# Side-chain preferences of a minibinder against a carboxymuconolactone decarboxylase family protein

A methionine on one of the target's helices offers a hydrophobic foothold beside a cluster of acidic side chains. The target is a carboxymuconolactone decarboxylase family protein from Enterobacterales, and the binder is a 90-residue minibinder. All structures and outcomes here are computed from predicted complexes, not measured.

Target sequence: MGYRLNYGRTSPDGVLAFCEVDAYLNQSDLEETLIDLVYLRVSQLNGCAYCTDLHIRMLTKDGLNAGKLAMVQVWAFTEGLFSPKEKAALAWAEHITLIHNATLRHEQAPNLSEFFTDKELCDLTLAIGLMNAYNRLAVSFRNAPHAATECQNCL

Starting binder sequence: SVGVMMILLDDGTVRIILKVGDEVRTINLRPPEDEFELEVAGKRVRVRLKDGVVTGRLEDDSFEVPIRDQADAHLAGFLLQRMIYRELKK

Modelled complex:
Amino acid sequence: MGYRLNYGRTSPDGVLAFCEVDAYLNQSDLEETLIDLVYLRVSQLNGCAYCTDLHIRMLTKDGLNAGKLAMVQVWAFTEGLFSPKEKAALAWAEHITLIHNATLRHEQAPNLSEFFTDKELCDLTLAIGLMNAYNRLAVSFRNAPHAATECQNCL
Amino acid sequence: SVGVMMILLDDGTVRIILKVGDEVRTINLRPPEDEFELEVAGKRVRVRLKDGVVTGRLEDDSFEVPIRDQADAHLAGFLLQRMIYRELKK
């Protein structure tokens, strides 16, 4: 079988420390839905099916419009669906997650200072880093979602 | 600060690790049915394992997650943490 490791059982104190960072972020000035959108986008970029499924479920439970949820992966090409602040956060999530590429993403860089204080920007960057860490654990140790579709026609 | 993590053990037990400040509590919910209560800001949070399903309740808020693997346990832990946090934020 593939390499599987229950990282929560194997290194519980380390994983619990990540959970505490998430709790800190939920007490921050950042909106919970904004954090969850960023978590979803980071998980999509890293190809983490487990984490993608988790954050789709969280956003759905919080009442996010299904059309908006489906468009997160192409947020940059939508109009009127994401606020300027949401687009700035999503652009930042892509920039930080793909930091190794060191390429210009847009002719207009997102103006993060227009939408975020220094503290909010730092906390947003911590959220992006945290989700990247979670994605690496889940992908590396082969955590996959259960079959997430309830649709009979999705075969 | 509050940290919540759920771990699925080989025998179907769901272990909940709850950190409040510097103190860590470990609760084991054993199949086929077990439950645990804790107090958060004067309100009771009840977490139950029954026939492989974890449910959490805090007043009118609830979640239900069938636990088939560690991924399901992680989801349940995340939902419990958010439930507790949302209540503390009020």
């Amino acid at each position: 079988m593939g390499y599987r490791l229950n990282y929560g059982r194997t290194s519980p104190d380390g994983v619990l420390a990540f959970c505490e960072v998430d709790a800190y972020l939920n007490q921050s000035d950042l909106e919970e839905t904004l954090i969850d959108l960023v978590y979803l986008r980071v998980s999509q970029l890293n190809g983490c099916a487990y984490c993608t499924d988790l954050h789709i479920r969280m956003l759905t439970k919080d009442g996010l419009n299904a059309g908006k949820l489906a468009m997160v992966q192409v947020w940059a090409f939508t109009e009127g669906l994401f606020s300027p602040k949401e687009k700035a956060a999503l652009a930042w999530a892509e920039h930080i997650t793909l930091i190794h590429n060191a390429t210009l993403r847009h002719e207009q860089a997102p103006n993060l200072s227009e939408f975020f204080t220094d503290k909010e920007l730092c906390d947003l960057t911590l959220a992006i880093g945290l989700m990247n860490a979670y994605n690496r654990l889940a992908v590396s140790f082969r955590n996959a979602p259960h079959a997430a579709t309830e649709c009979q026609n999705c075969l | 600060s509050v940290g919540v993590m759920m771990i699925l053990l080989d025998d179907g037990t769901v272990r909940i690790i709850l950190k409040v400040g510097d103190e860590v509590r470990t609760i084991n919910l054993r199949p086929p049915e077990d439950e645990f209560e804790l107090e958060v800001a004067g309100k009771r949070v009840r977490v139950r394992l029954k026939d492989g399903v974890v449910t959490g309740r805090l007043e009118d808020d609830s979640f239900e997650v069938p636990i088939r693997d560690q991924a399901d346990a992680h989801l349940a832990g995340f939902l419990l943490q958010r439930m507790i946090y949302r209540e503390l934020k009020k």

In the starting model, the binder's helix lies across that methionine, target Met58, and reaches target Asp22, Glu32 and Asp36. The binder's first two strands face the target stretch from Gly8 to Glu20. Each variant is made from, and compared with, the reference: the best design so far. Mutated positions always belong to the binder.

## Met5 to Val

Changing Met5 to Val in the first strand is predicted to be tolerated, and the reference stays as it is. Methionine rests against target Pro12 and Val15, whereas valine touches Val15 and Leu16. Binder Ile17 picks up the contact with target Pro12, so the hydrophobic packing appears simply to be redistributed.

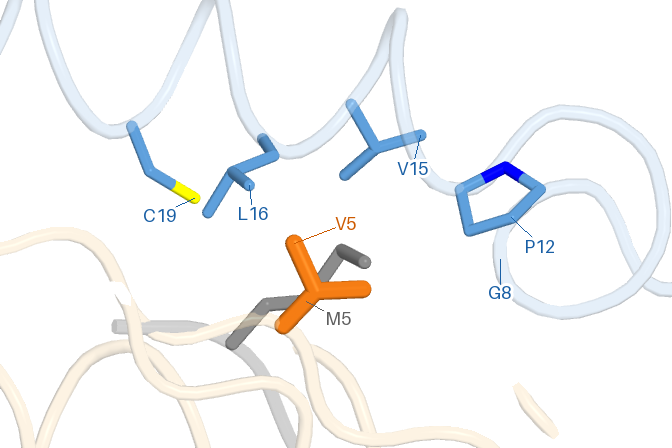
Met5 to Val, with the old side chain in gray, the new one in orange, and target residues including Pro12, Val15 and Leu16 in blue. The close-ups each come from a single predicted structure, whose polar contacts are dashed; the discussion ignores those that don't recur across predictions.

## Tyr85 to Ala

Tyr85 to Ala, late in the helix, is predicted to boost binding and is carried forward. Tyrosine lies against target Asn26 and Gln27 and hydrogen-bonds to their backbone, while alanine touches only Gln27. The binder shifts, losing the salt bridge from its Asp10 to target Arg9 but bringing its Asp72 to target Arg57 and its Leu75 to target Met58. Removing the ring may let the whole helix settle more favorably.

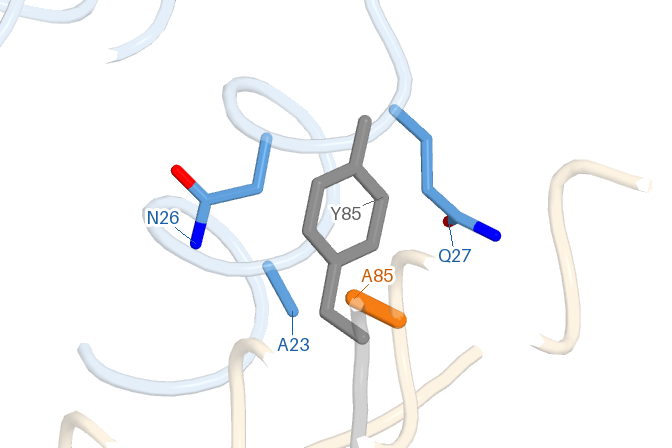
Tyr85 to Ala beside target Ala23, Asn26 and Gln27.

## Gly3 to Leu

With Gly3 to Leu in the first strand, computed binding goes down. Glycine only grazes target Leu16, Cys19 and Glu20, and leucine presses against them. However, the binder moves, its Lys19 stops packing against target Glu20, and its Asp72 loses the salt bridge to target Arg57. Filling this apparent gap seems to displace more useful interactions.

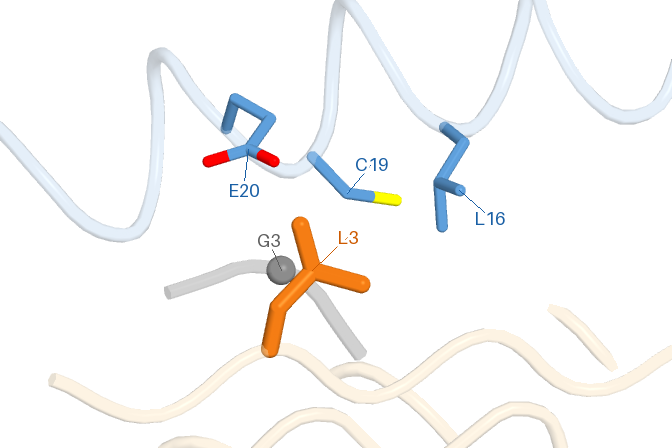
Gly3 to Leu with target Leu16, Cys19 and Glu20.

## Glu64 to Trp

Glu64 to Trp, in the seventh strand, leaves computed binding about level and is not retained. Glutamate makes marginal contact with target Lys61, and tryptophan reaches it through a backbone hydrogen bond. Such a bond needs no indole ring, so the larger side chain probably adds little.

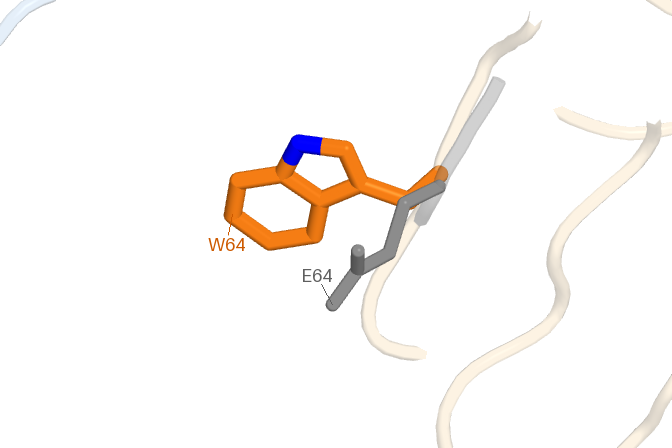
Glu64 to Trp, with no target residue near enough to be drawn.

## Ala85 to Lys

The helix mutation Ala85 to Lys is predicted to be severely damaging. Alanine's contact with target Gln27 gives way to packing against target Asn26 and a salt bridge with Glu32. The binder also repositions, and its His74 loses both its hydrogen bond and its packing with target Tyr50. As with tyrosine, a long side chain here may gain local contacts at the expense of overall fit.

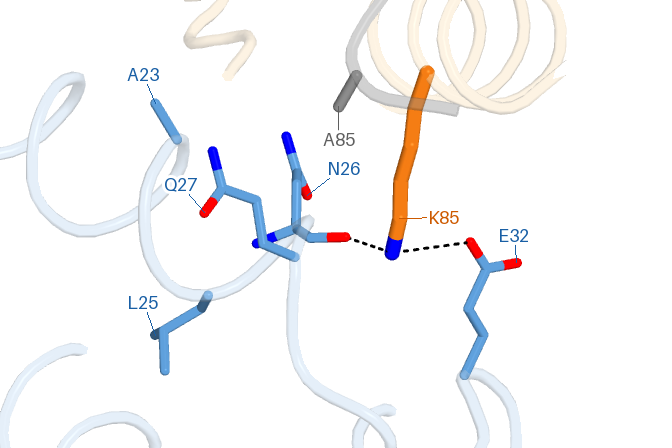
Ala85 to Lys among target residues including Asn26, Gln27 and Glu32.

## Arg82 to Asn

Arg82 to Asn, in the helix, is inferior by the score. Arginine lies along target Asn26 and Met58, hydrogen-bonds to Asn26 and forms a salt bridge with target Asp36. Asparagine keeps only the hydrogen bond. Its lack of reach and positive charge is the likely cost in this acidic region.

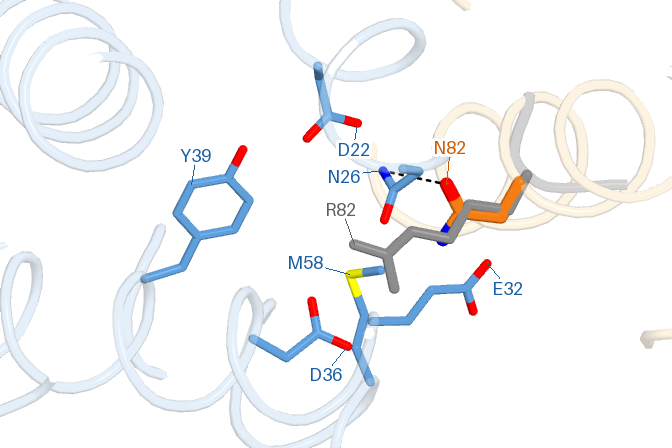
Arg82 to Asn with target Asn26, Asp36, Met58 and their neighbors.

## Leu9 to Phe

Replacing Leu9 with Phe in the first strand is predicted to diminish binding. Both side chains lean on target Arg9, so the local contacts do not explain the decline. Farther away, binder Leu75 loses touch with target Met58, which may contribute.

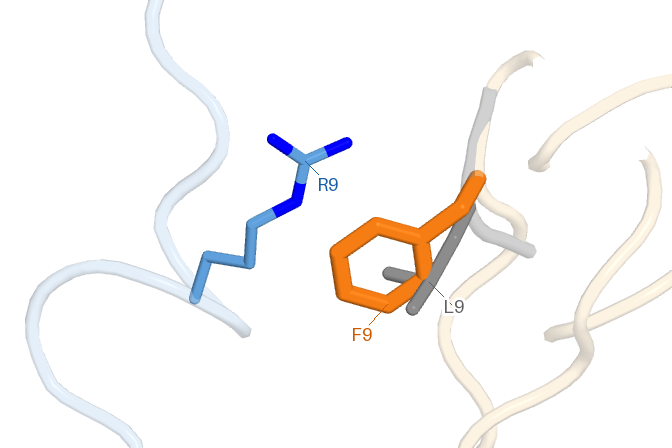
Leu9 to Phe next to target Arg9.

## Arg82 to His

Computed binding goes down sharply with Arg82 to His. Histidine still touches target Met58, but has neither arginine's salt bridge to target Asp36 nor its hydrogen bond to Asn26. A short, mostly neutral ring appears to be a poor substitute for a long cation with several hydrogen-bond donors.

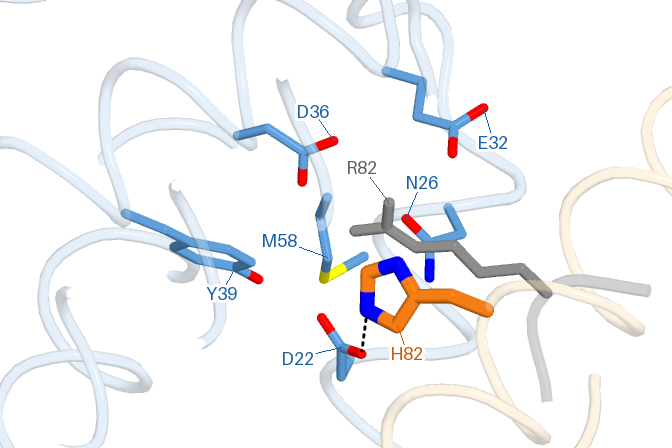
Arg82 to His near target Asn26, Glu32, Asp36 and Met58.

## Lys19 to Tyr

Lys19 to Tyr, in the second strand, is far inferior by the score. Lysine lies against target Glu20 and forms a salt bridge that tyrosine cannot supply. The variant's placement on the target is too uncertain to describe new contacts, so the lost charge is only a plausible explanation.

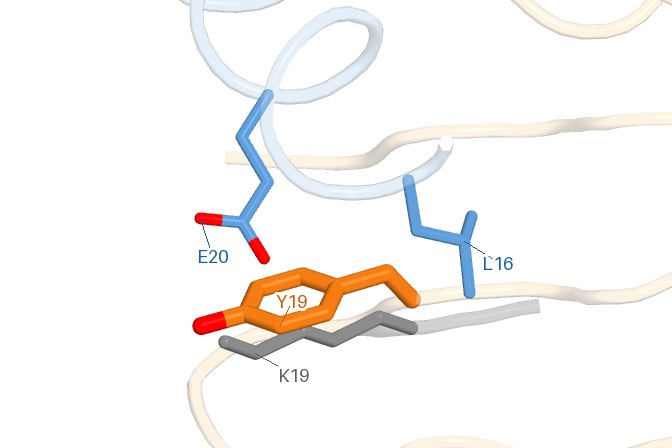
Lys19 to Tyr with target Leu16 and Glu20.

## Arg82 to Tyr

Arg82 to Tyr is predicted to diminish binding greatly. The ring preserves arginine's packing against target Asn26 and Met58, yet the hydrogen bond to Asn26 and the salt bridge to target Asp36 disappear. Covering the same surface seems insufficient. Asparagine, which keeps the hydrogen bond, suffers less than either ring, suggesting that polar interactions matter most here.

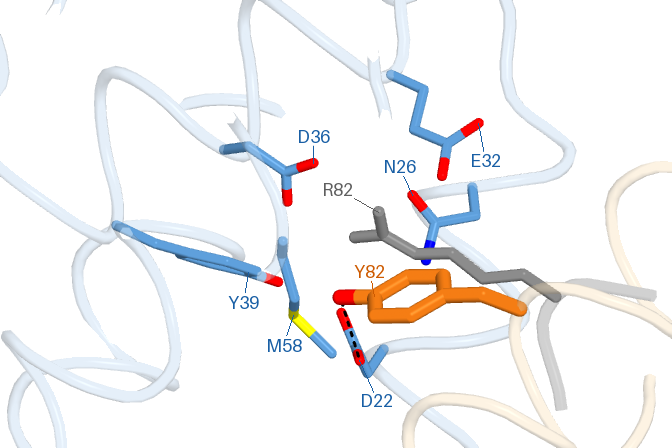
Arg82 to Tyr amid target residues including Asn26, Asp36 and Met58.

## Gly3 to Arg and Phe78 to Thr

Together, Gly3 to Arg in the first strand and Phe78 to Thr in the helix are predicted to be very damaging. Where glycine has little contact, arginine meets target Ala23 and forms a salt bridge with Glu20. Threonine keeps phenylalanine's contact with target Met58 but gives up Leu54 and His55. Added bulk on the strand or reduced packing on the helix could be responsible; this variant cannot separate them.

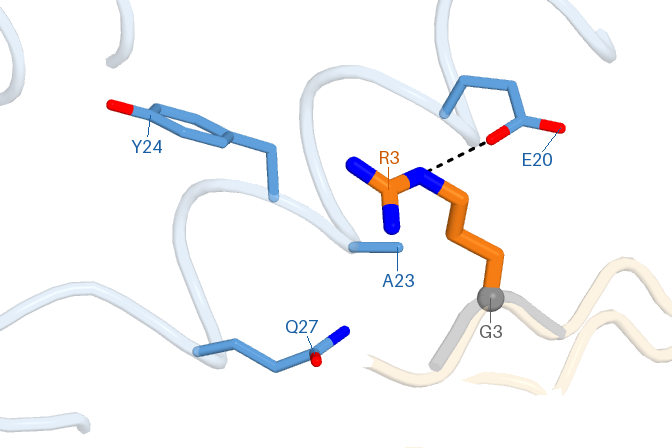
Gly3 to Arg, with the old binder laid onto the new pose, beside target Glu20, Ala23, Tyr24 and Gln27.

## Lys19 to Met

Lys19 to Met sends computed binding steeply down. Methionine keeps lysine's packing against target Glu20 and adds Leu16, but forms no salt bridge. Because the side chains are similar in length and flexibility, the result points to the positive charge, in agreement with the tyrosine variant. Contacts also change elsewhere, so charge may not be the whole explanation.

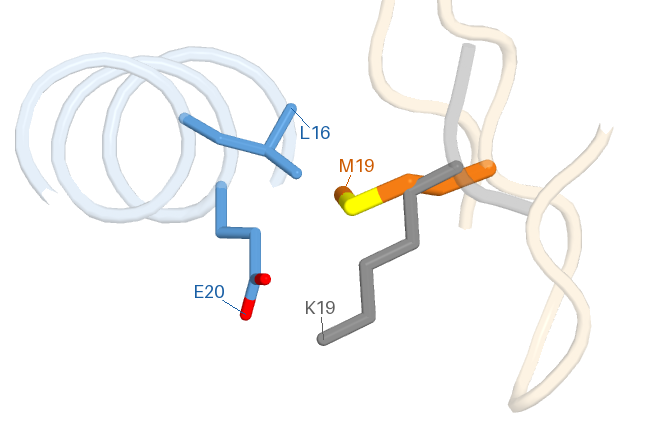
Lys19 to Met alongside target Leu16 and Glu20.

## Asp72 to Leu

Early in the helix, Asp72 to Leu is predicted to be damaging. Aspartate pairs with target Arg57, while leucine rests against target His146 instead. That nonpolar contact apparently fails to repay the lost salt bridge.

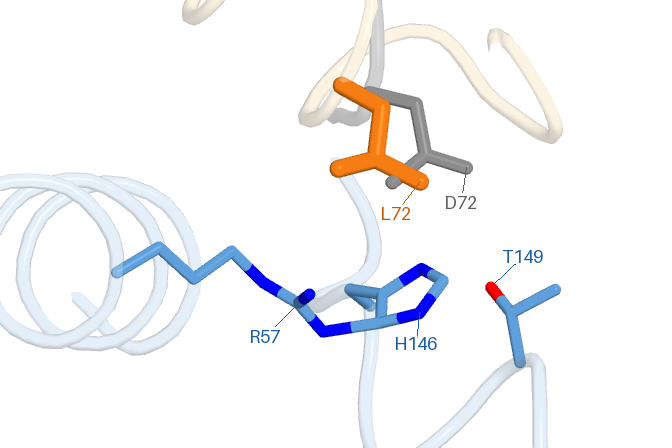
Asp72 to Leu with target Arg57, His146 and Thr149.

## Val2 to Leu

Val2 to Leu, in the first strand, is predicted to boost binding greatly, and it joins Ala85 in the reference. Both side chains sit against target Ala23. Elsewhere, binder Arg82 gains packing with target Glu32, and binder Gln81 loses packing with target Cys19. The longer leucine may cover the small alanine more snugly, but these modest changes do not explain the size of the gain.

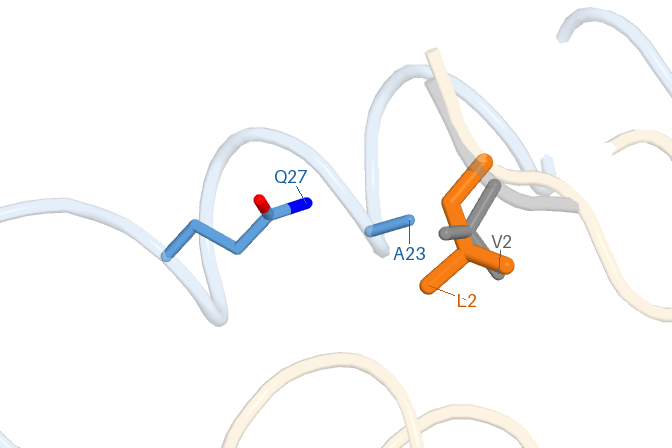
Val2 to Leu near target Ala23 and Gln27.

## Leu9 to Tyr and Ala85 to Glu

The variant combining Leu9 to Tyr and Ala85 to Glu is far inferior by the score. On the strand, tyrosine lies against target Arg9, which leucine only brushes in this reference. On the helix, alanine's simple packing with target Asn26 and Gln27 gives way to hydrogen bonds, but the glutamate also comes close to target Asp22. Charge repulsion is a plausible cost. Larger residues have already fared poorly at both positions, so neither mutation can take sole blame.

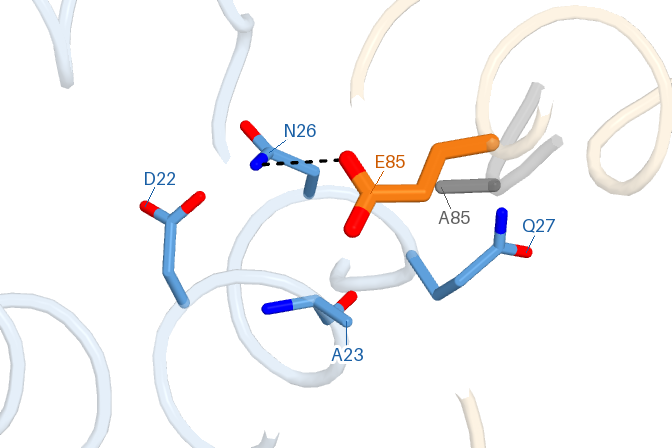
Ala85 to Glu beside target Asp22, Ala23, Asn26 and Gln27.

## Arg68 to Thr and Phe78 to Asn

Pairing Arg68 to Thr, in the loop before the helix, with Phe78 to Asn is predicted to be advantageous, and both enter the reference. Arginine sits near the similarly charged target Arg57, whereas threonine just skims target His146 and Glu150. Neighboring binder Asp69 gains hydrogen bonds to target His146 and Thr149.

Asparagine retains phenylalanine's contact with target Met58 while giving up Asp22 and His55. Relief of repulsion in the loop may outweigh that reduced packing, but neither mutation is tested alone.

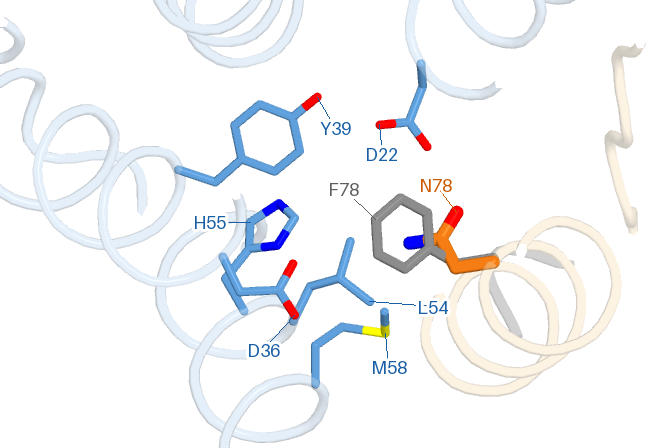
Phe78 to Asn among target residues including Asp22, Leu54, His55 and Met58.

## Asp10 to Glu

The loop mutation Asp10 to Glu is predicted to be tolerated, with no clear gain, and the reference keeps aspartate. Either acid forms a salt bridge with target Arg9, suggesting that this pairing can absorb a small change in length.

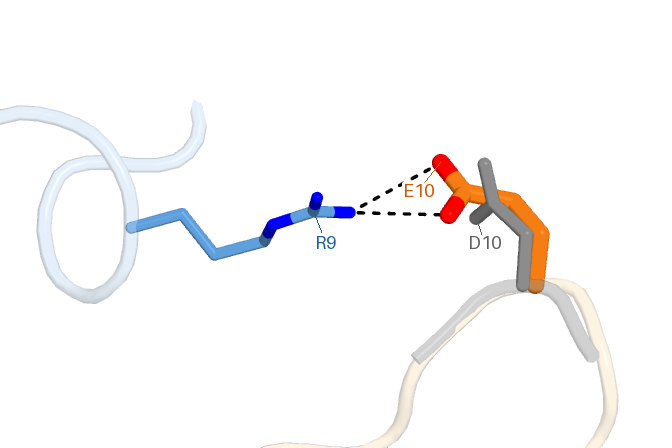
Asp10 to Glu with target Arg9.

## His74 to Met and Arg82 to Ile

With His74 to Met and Arg82 to Ile, both in the helix, computed binding goes down. Methionine keeps histidine's contact with target Leu54 but loses the hydrogen bond and packing with target Tyr50. Isoleucine scarcely reaches target Asn26, Glu32 and Met58, which arginine covers, and cannot pair with Asp36. The decline fits the other replacements of Arg82, leaving the separate effect at His74 unresolved.

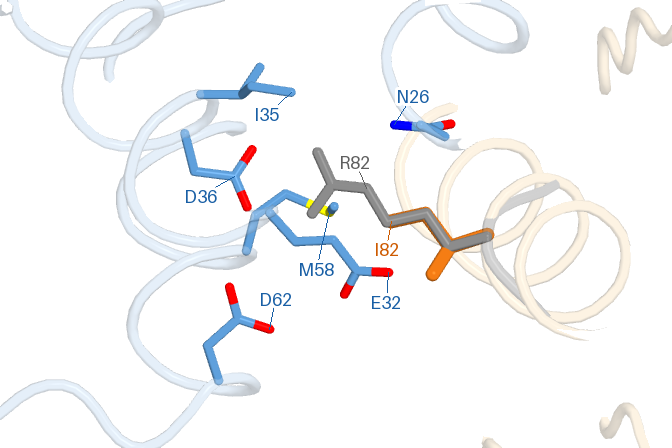
Arg82 to Ile near target Asn26, Glu32, Asp36 and Met58.

## The design with Leu2, Thr68, Asn78 and Ala85

The best design overall carries Val2 to Leu, Arg68 to Thr, Phe78 to Asn and Tyr85 to Ala. It is far superior to the start by the score, and its interface is predicted with confidence.

Final binder sequence: SLGVMMILLDDGTVRIILKVGDEVRTINLRPPEDEFELEVAGKRVRVRLKDGVVTGRLEDDSFEVPITDQADAHLAGNLLQRMIARELKK

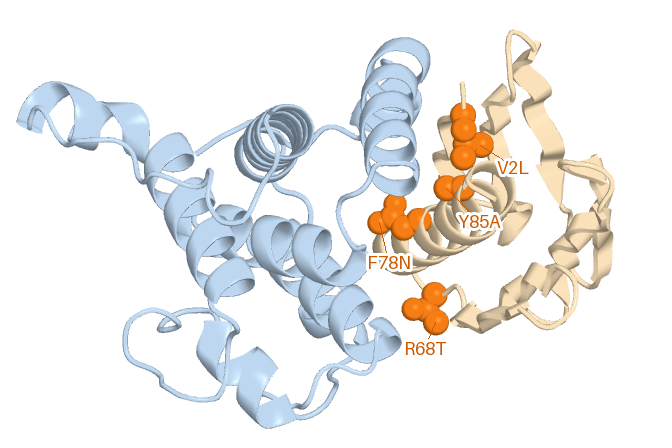
The whole final complex, with the target in pale blue, the binder in pale orange, and side chains that differ from the start as orange spheres.

## What the target wants from a binder

The predictions favor matched charges around a hydrophobic center. The strongest cases are binder Arg82 opposite target Asp36 and binder Lys19 opposite target Glu20, followed by binder Asp72 opposite target Arg57. Every neutral replacement tried at these positions lowers computed binding, even when packing survives. Either acid serves at binder position 10.

In the final model, binder Leu75 and Leu79 cover target Met58, binder His74 meets target Tyr50, and binder Asp69 bonds to target His146 and Thr149, though no variant isolates these roles. On the first strand, the predictions favor leucine at position 2 against target Ala23 and accept methionine or valine at position 5. Thr68 and Asn78 are supported only as a pair.

The predictions also favor keeping glycine at binder position 3, alanine at 85 and leucine over an aromatic ring at 9. They argue against like charges near target Arg57 or Asp22, although that evidence comes from double mutations. Bulk at positions 3 and 85 is best avoided even when it adds contacts, because it can shift the modelled binder away from interactions elsewhere.